The target was a TF-B3 domain-containing protein from Malvoideae.

Target sequence: MSMISKQLTKSDIEKSLLMPTDSFGTFPVPFEGDPFFNVTAVDGTGKAWDFPCFVQPSEGIVSVGWLRFLSGKDVRAGDTVFLHRKPMDDGGGDLTASAKLKIEVKRKIRLMGEDIWAVLQ

Starting nanobody, numbered sequentially along the chain: EVQLLESGGGLVQPGGSLRLSCAASGFTIKDYTMSWVRQAPGKGPEWVSGMFHIEDEPYYADSVKGRFTISRDNSKNTLYLQMNSLRAEDTAVYYCARYRYRSDFSPGTIDYRGQGTLVTVSS

The predicted pose of the binder on its target:
């Protein structure tokens, strides 16, 4: 699967983005059972962002600390985040060499009877 | 120089309470994701509770939910763990841990840990 989207709640934009547990795959952790990990994603301008994440397995969710990413973007409840997971050619040892994810927030705008997505930057 | 100093451990009866403190120096605690990790004798480390640096939102292991409360006082650069309704299985050395977050791409890495404070729950 290459894309996940979510319509944002007020809590997502004021606190943490809540995503399904399987949104990010597997990650190295300091020791077995530590729920903290980071993800790197690239936005539409090509800028890389690091997000701290916290797994809540009993609830099936990951909490993503993303408020720095939202700063200045005028994101509101009802906007939609898109996460694109790219299949990578390396397959192997050093995943830190390139970002595996692209992140964008978009707003659906109705224009002349048609819905279009506007990227919030 | 980064230092983490845990305190507040001791001997307490089952059902009792303790408040642990982690005084941080050499960095600003609100800028880092922090956790409490415990280790019982002869066992591996167990994550207890954590807090994101930017949302102030607390997280808990299922074994401590409803009994433990993590908090932070930025004016004292100190992280706390309030432990209520203590049980024998809570007996452990409790460590305060700082996570490496920035752009070095070392996800989930703890880069500093204190010396720990012993909590013993025994009747």
């Amino acid at each position: 699967m290459s894309m996940i989207s979510k319509q944002l709640t007020k809590s997502d934009i004021e606190k943490s983005l809540l995503m399904p547990t399987d949104s990010f795959g597997t990650f190295p952790v300091p020791f077995e059972g530590d729920p903290f990990f980071n993800v790197t994603a690239v936005d539409g301008t090509g800028k890389a962002w690091d997000f701290p994440c916290f797994v809540q397995p009993s609830e099936g969710i990951v909490s993503v600390g993303w408020l720095r990413f939202l700063s200045g973007k005028d994101v509101r409840a009802g906007d939609t985040v898109f996460l694109h997971r790219k299949p990578m050619d390396d397959g192997g040892g050093d995943l830190t060499a390139s970002a595996k994810l692209k992140i964008e927030v978009k707003r659906k705008i109705r224009l002349m009877g048609e819905d279009i997505w506007a990227v919030l930057q | 120089e980064v230092q983490l100093l845990e305190s507040g451990g001791g001997l307490v009866q089952p059902g009792g309470s303790l408040r642990l403190s982690c005084a941080a120096s050499g960095f600003t605690i609100k800028d880092y994701t922090m956790s409490w990790v415990r280790q019982a004798p002869g066992k591996g480390p167990e994550w207890v509770s954590g807090m994101f640096h930017i949302e102030d939102e607390p997280y808990y292991a299922d074994s401590v939910k409803g009994r433990f409360t993590i908090s932070r006082d930025n004016s004292k650069n100190t992280l706390y763990l309030q432990m209520n309704s203590l049980r024998a299985e809570d007996t452990a050395v409790y460590y305060c841990a700082r996570y490496r977050y920035r752009s070095d791409f070392s996800p989930g890495t703890i880069d500093y840990r204190g010396q720990g404070t012993l909590v013993t729950v025994s009747s």

Every judgment of binding here rests on prediction, with structures and outcomes alike computed rather than measured.

## Y99F

In the binder's CDR3, Y99 lay against target D34 and F36 and hydrogen-bonded to D34. Y99F was predicted to impair binding and was set aside. The mutant could not be placed reliably on the target, but since only the hydroxyl was removed, its bond to the aspartate probably mattered.

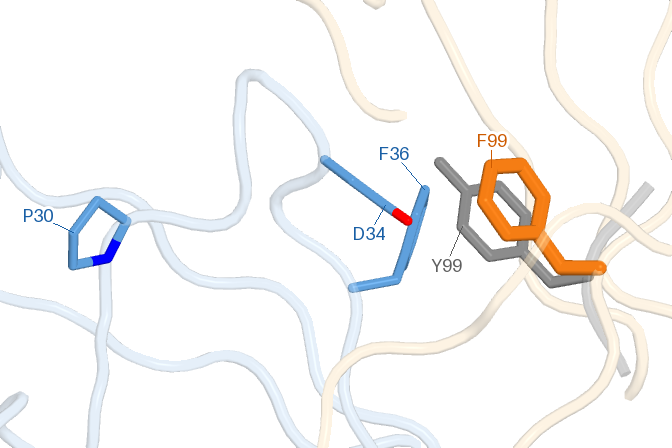
Y99F beside target P30, D34 and F36, with the old side chain gray, the new one orange and target residues blue. These views use one predicted model apiece and draw its polar contacts as dashes; the text counts only contacts that most of the models share.

## D104G

D104G removed a CDR3 side chain that had no lasting contact with the target. By the model, this mutant was more likely to bind, and it became the working design. The pose shifted, the G104 backbone hydrogen-bonded to target N38 and T40, and binder W47 and F52 reached target F36. Glycine's flexibility may have let the loop approach the target strand.

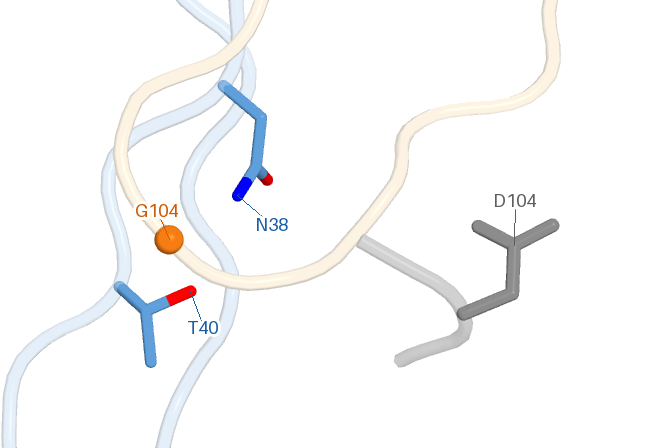
D104G near target N38 and T40, with the old binder overlaid on the new pose.

## S106G

S106G altered a CDR3 residue that shared a main-chain hydrogen bond with target N38. The substitution was computed to be neutral, and serine stayed. Glycine made the same bond, which needs no side chain, and the hydrogen bonds lost elsewhere apparently cost little.

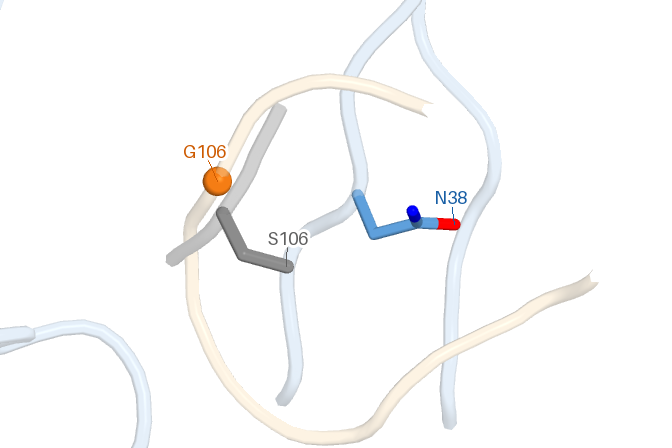
S106G beside target N38.

## E55Y

In CDR2, E55 rested on target G65 and L67 and hydrogen-bonded to the backbone of W66. E55Y left predicted binding about the same and was not kept. Tyrosine preserved the packing without that bond, while binder E57 gained one to the backbone of target S16, perhaps in compensation.

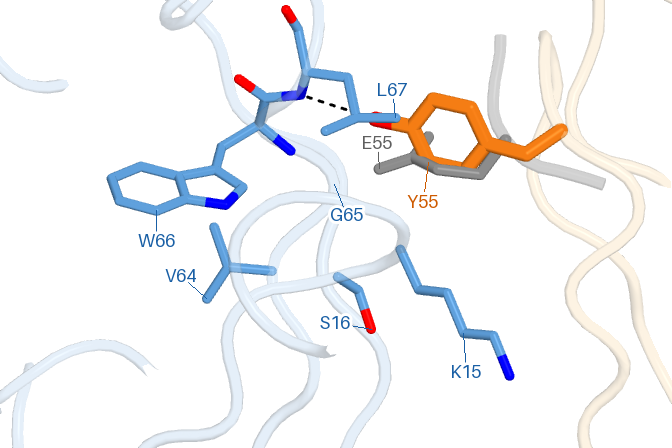
E55Y among target K15, S16, G65, W66 and L67.

## E55L

E55L replaced the same glutamate, on target G65 to L67, with an aliphatic residue. The model found this mutant about as likely to bind, so E55 remained. Leucine touched target K15 and L67. Together, the two substitutions suggested that this position did not need a charge.

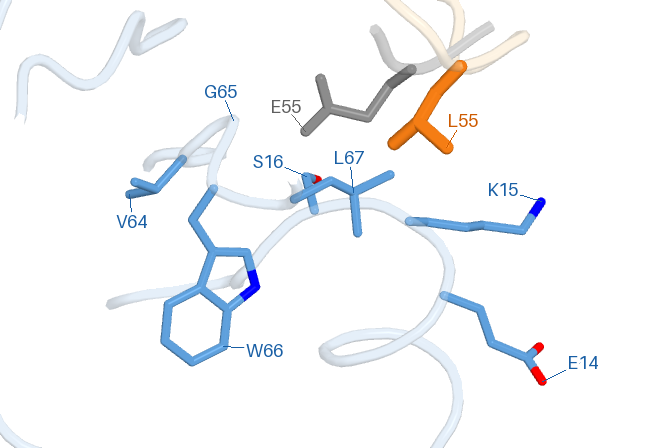
E55L among target K15, S16, G65, W66 and L67.

## T33V

T33V exchanged a hydroxyl for a methyl group on a CDR1 residue that leaned on target F36. It was predicted to improve binding and joined the working design. Valine touched both F36 and F54 of the target, and binder F52 traded target F36 for V64. A wholly nonpolar side chain of similar shape probably suited the two aromatic rings better.

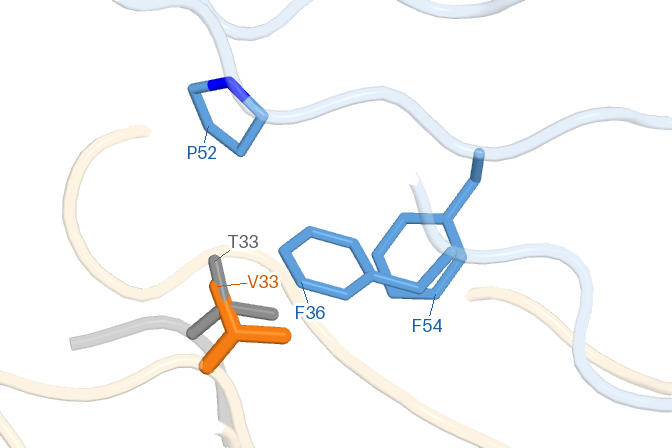
T33V beside target F36, P52 and F54.

## H53G

H53G stripped the ring from a CDR2 residue that by then had no steady partner on the target. Computed binding hardly moved, and histidine was retained. Glycine made no lasting contact either, consistent with a position that contributed little.

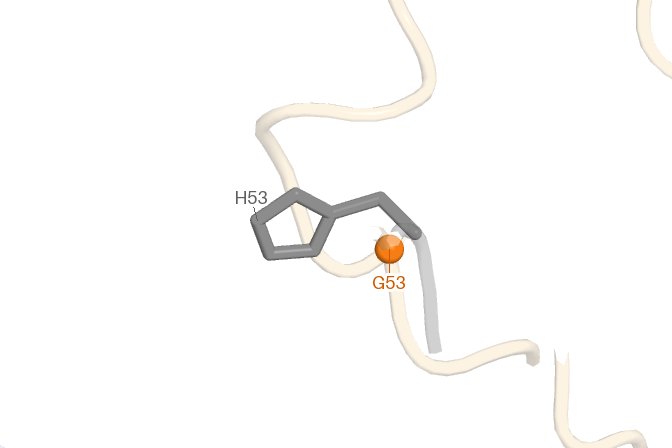
H53G, with no target residue near enough to draw.

## V33G

V33G removed the CDR1 side chain that met target F36 and F54. This was computed to be strongly unfavorable, and valine stayed. Glycine had no stable contact, and binder E57 lost its hydrogen bonds to target S16. The order of valine, threonine and glycine suggested that the site favored being filled, preferably with nonpolar atoms.

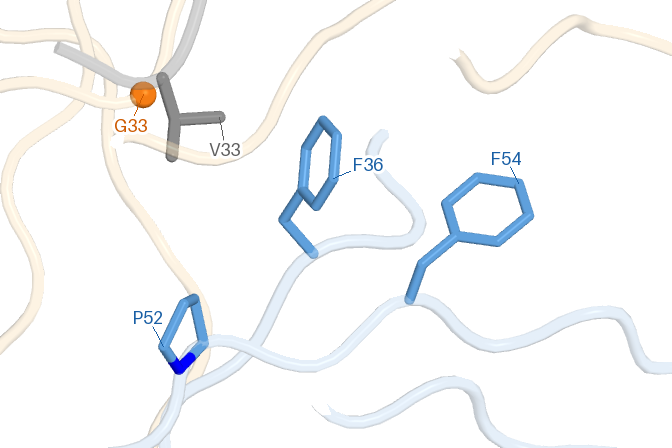
V33G beside target F36, P52 and F54.

## K30S

K30S shortened a CDR1 lysine that made no persistent target contact. Predicted binding was essentially unchanged, and the substitution was dropped. Serine also stayed clear, so the lost charge probably lay outside the interface.

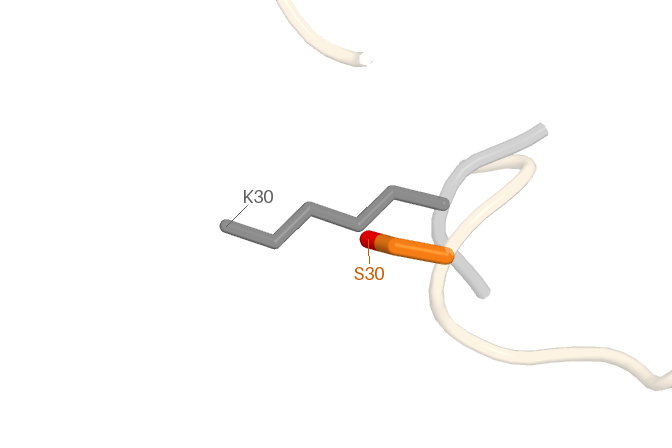
K30S, with no target residue close enough to show.

## F52Y

F52Y added a hydroxyl to the CDR2 ring that covered target P52 to F54 and S63 to G65. The mutant was less likely to bind, by the model, and was discarded. Tyrosine hydrogen-bonded to the backbone of target P52, F54 and S63 and reached F36, but no longer packed against F54, S63 or V64. The new bonds may not have repaid the lost packing and the cost of taking a hydroxyl out of water.

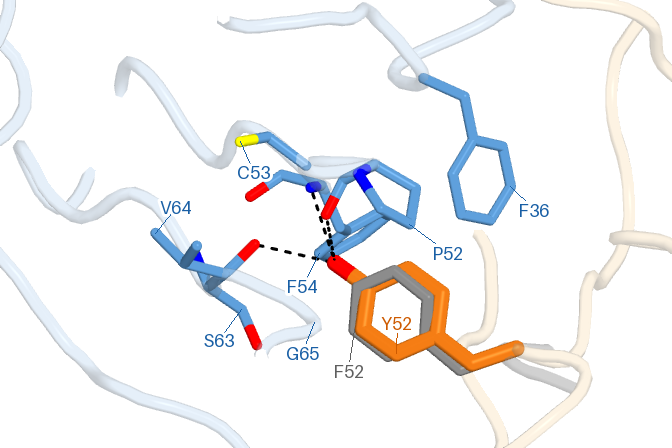
F52Y among target F36, P52 to F54 and S63 to G65.

## Y101I

CDR3 residue Y101 touched target D50 and hydrogen-bonded to it. Y101I made little difference to predicted binding, so tyrosine stayed. Isoleucine lay against target N38 instead, while binder H53 regained contact with target P52 and R68. These gains plausibly balanced the losses.

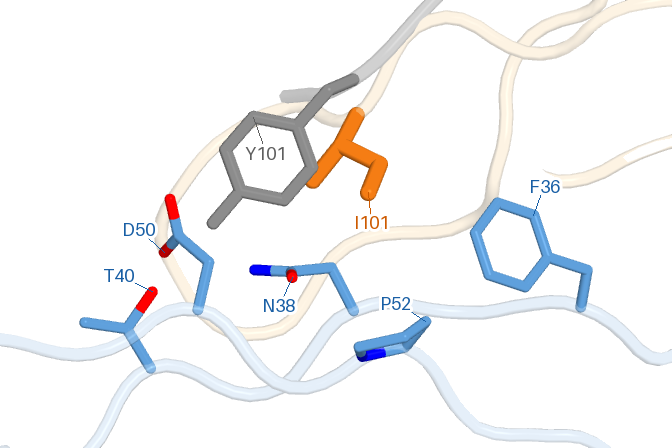
Y101I near target F36, N38, T40, D50 and P52.

## F105G

F105G removed a CDR3 ring that lay against target F27, F37 and V39. The substitution was computed to be favorable and was carried forward. The G105 backbone hydrogen-bonded to target T40, while binder G104 gave up its bonds to target N38 and T40. Binder S103 gained a backbone bond to target D50, and binder W47 and Y99 met target F31 and P30, respectively. Despite its contacts, the ring may have kept the rest of the binder from settling.

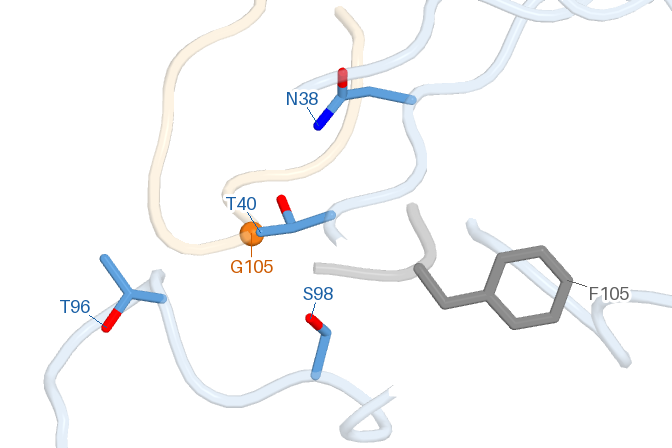
F105G near target N38, T40, T96 and S98, with the old binder overlaid on the new pose.

## F52D

F52D put a carboxylate in place of the CDR2 ring that touched target S16, P52 to F54 and S63 to G65. It was predicted to impair binding severely and was rejected. No dependable pose emerged. As with tyrosine, polarity probably suited this patch poorly, and aspartate also lacked the ring's broad surface.

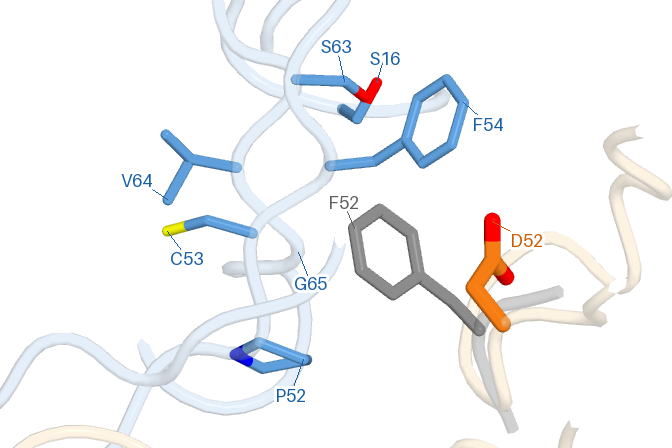
F52D among target S16, P52 to F54 and S63 to G65.

## Y99L

Y99L replaced the CDR3 tyrosine, which now touched target P30, D34, F36 and F54 and still hydrogen-bonded to D34. The model made this mutant far less likely to bind, and Y99 remained. In a shifted pose, leucine reached only target D34 and F36, without the bond, and binder V33 lost target P52 and F54. Taken with Y99F, this suggested roles for both hydroxyl and ring.

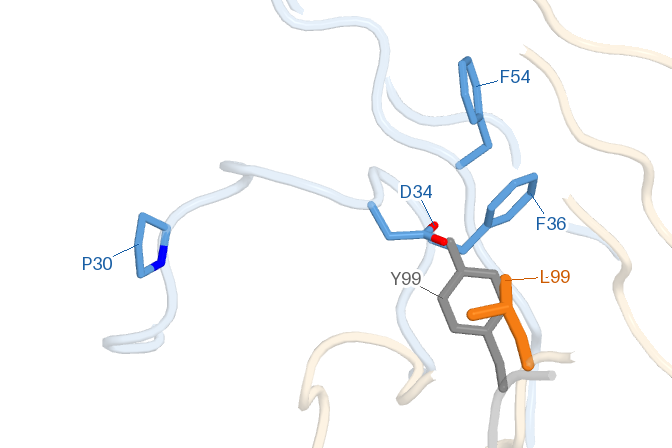
Y99L beside target P30, D34, F36 and F54.

## T109F

T109F enlarged a CDR3 residue that only grazed target P30. The computed effect was unfavorable, so threonine was kept. Phenylalanine likewise just brushed that proline, while binder Y99 lost contact with it and binder Y59 and S103 lost hydrogen bonds to target S63 and D50. The added bulk may have unsettled the interface while adding little packing.

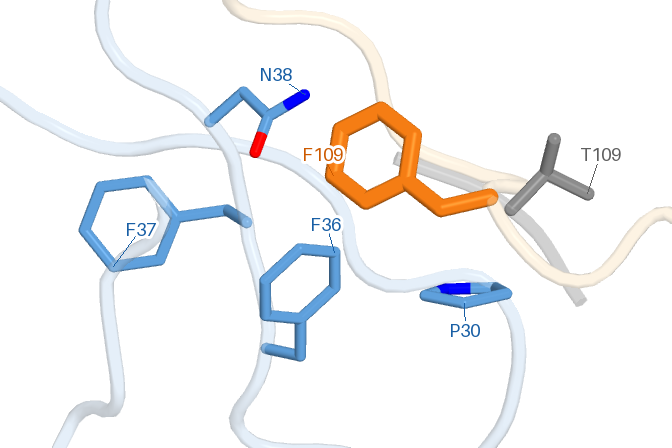
T109F near target P30, F36, F37 and N38.

## G50V

G50V added a branched side chain where CDR2 made only glancing contact with target F54. Predicted binding was greatly impaired, and glycine stayed. Valine did pack against that ring, but binder V33 lost target P52 and F54, and binder W47 lost target F31. It probably acted as a wedge between closely fitted surfaces.

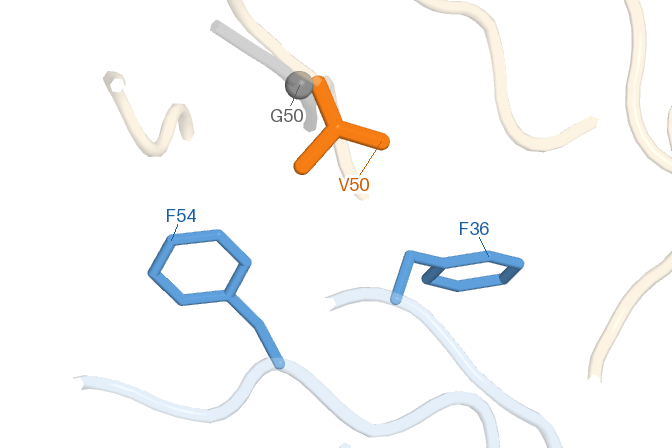
G50V beside target F36 and F54.

## What the predictions favor

The best design combined T33V, D104G and F105G. By the model, it was far more likely to bind than the start, although confidence in its interface was only moderate.

Final sequence: EVQLLESGGGLVQPGGSLRLSCAASGFTIKDYVMSWVRQAPGKGPEWVSGMFHIEDEPYYADSVKGRFTISRDNSKNTLYLQMNSLRAEDTAVYYCARYRYRSGGSPGTIDYRGQGTLVTVSS

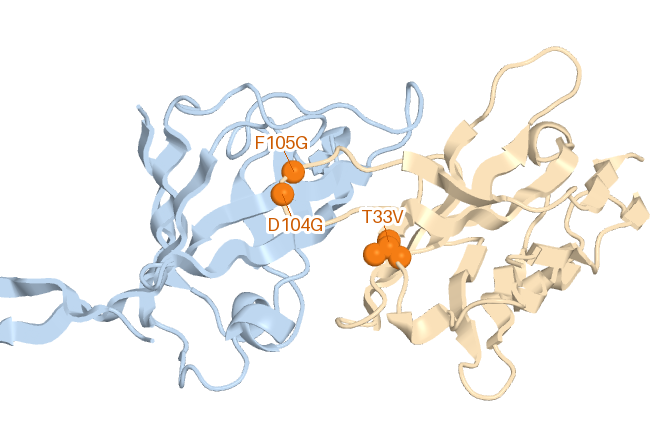
The final complex, with the target pale blue, the binder pale orange and side chains that differ from the start as orange spheres.

The predictions favored a close, largely nonpolar fit around target F36, P52 and F54. On the binder, that meant phenylalanine at 52, a small nonpolar residue such as valine at 33, and tyrosine at 99, whose hydroxyl reached target D34. Framework V37, P45 and W47 covered target F31, though none was varied. Glycine was preferred at binder position 50, apparently to leave room, and at 104 and 105, where the loop met target T40 through its backbone.

Binder positions 30, 53, 55, 101 and 106 tolerated the substitutions tried. The predictions argued against polar groups at 52, removing the side chain at 33, losing the tyrosine at 99, and adding bulk at 50 or 109.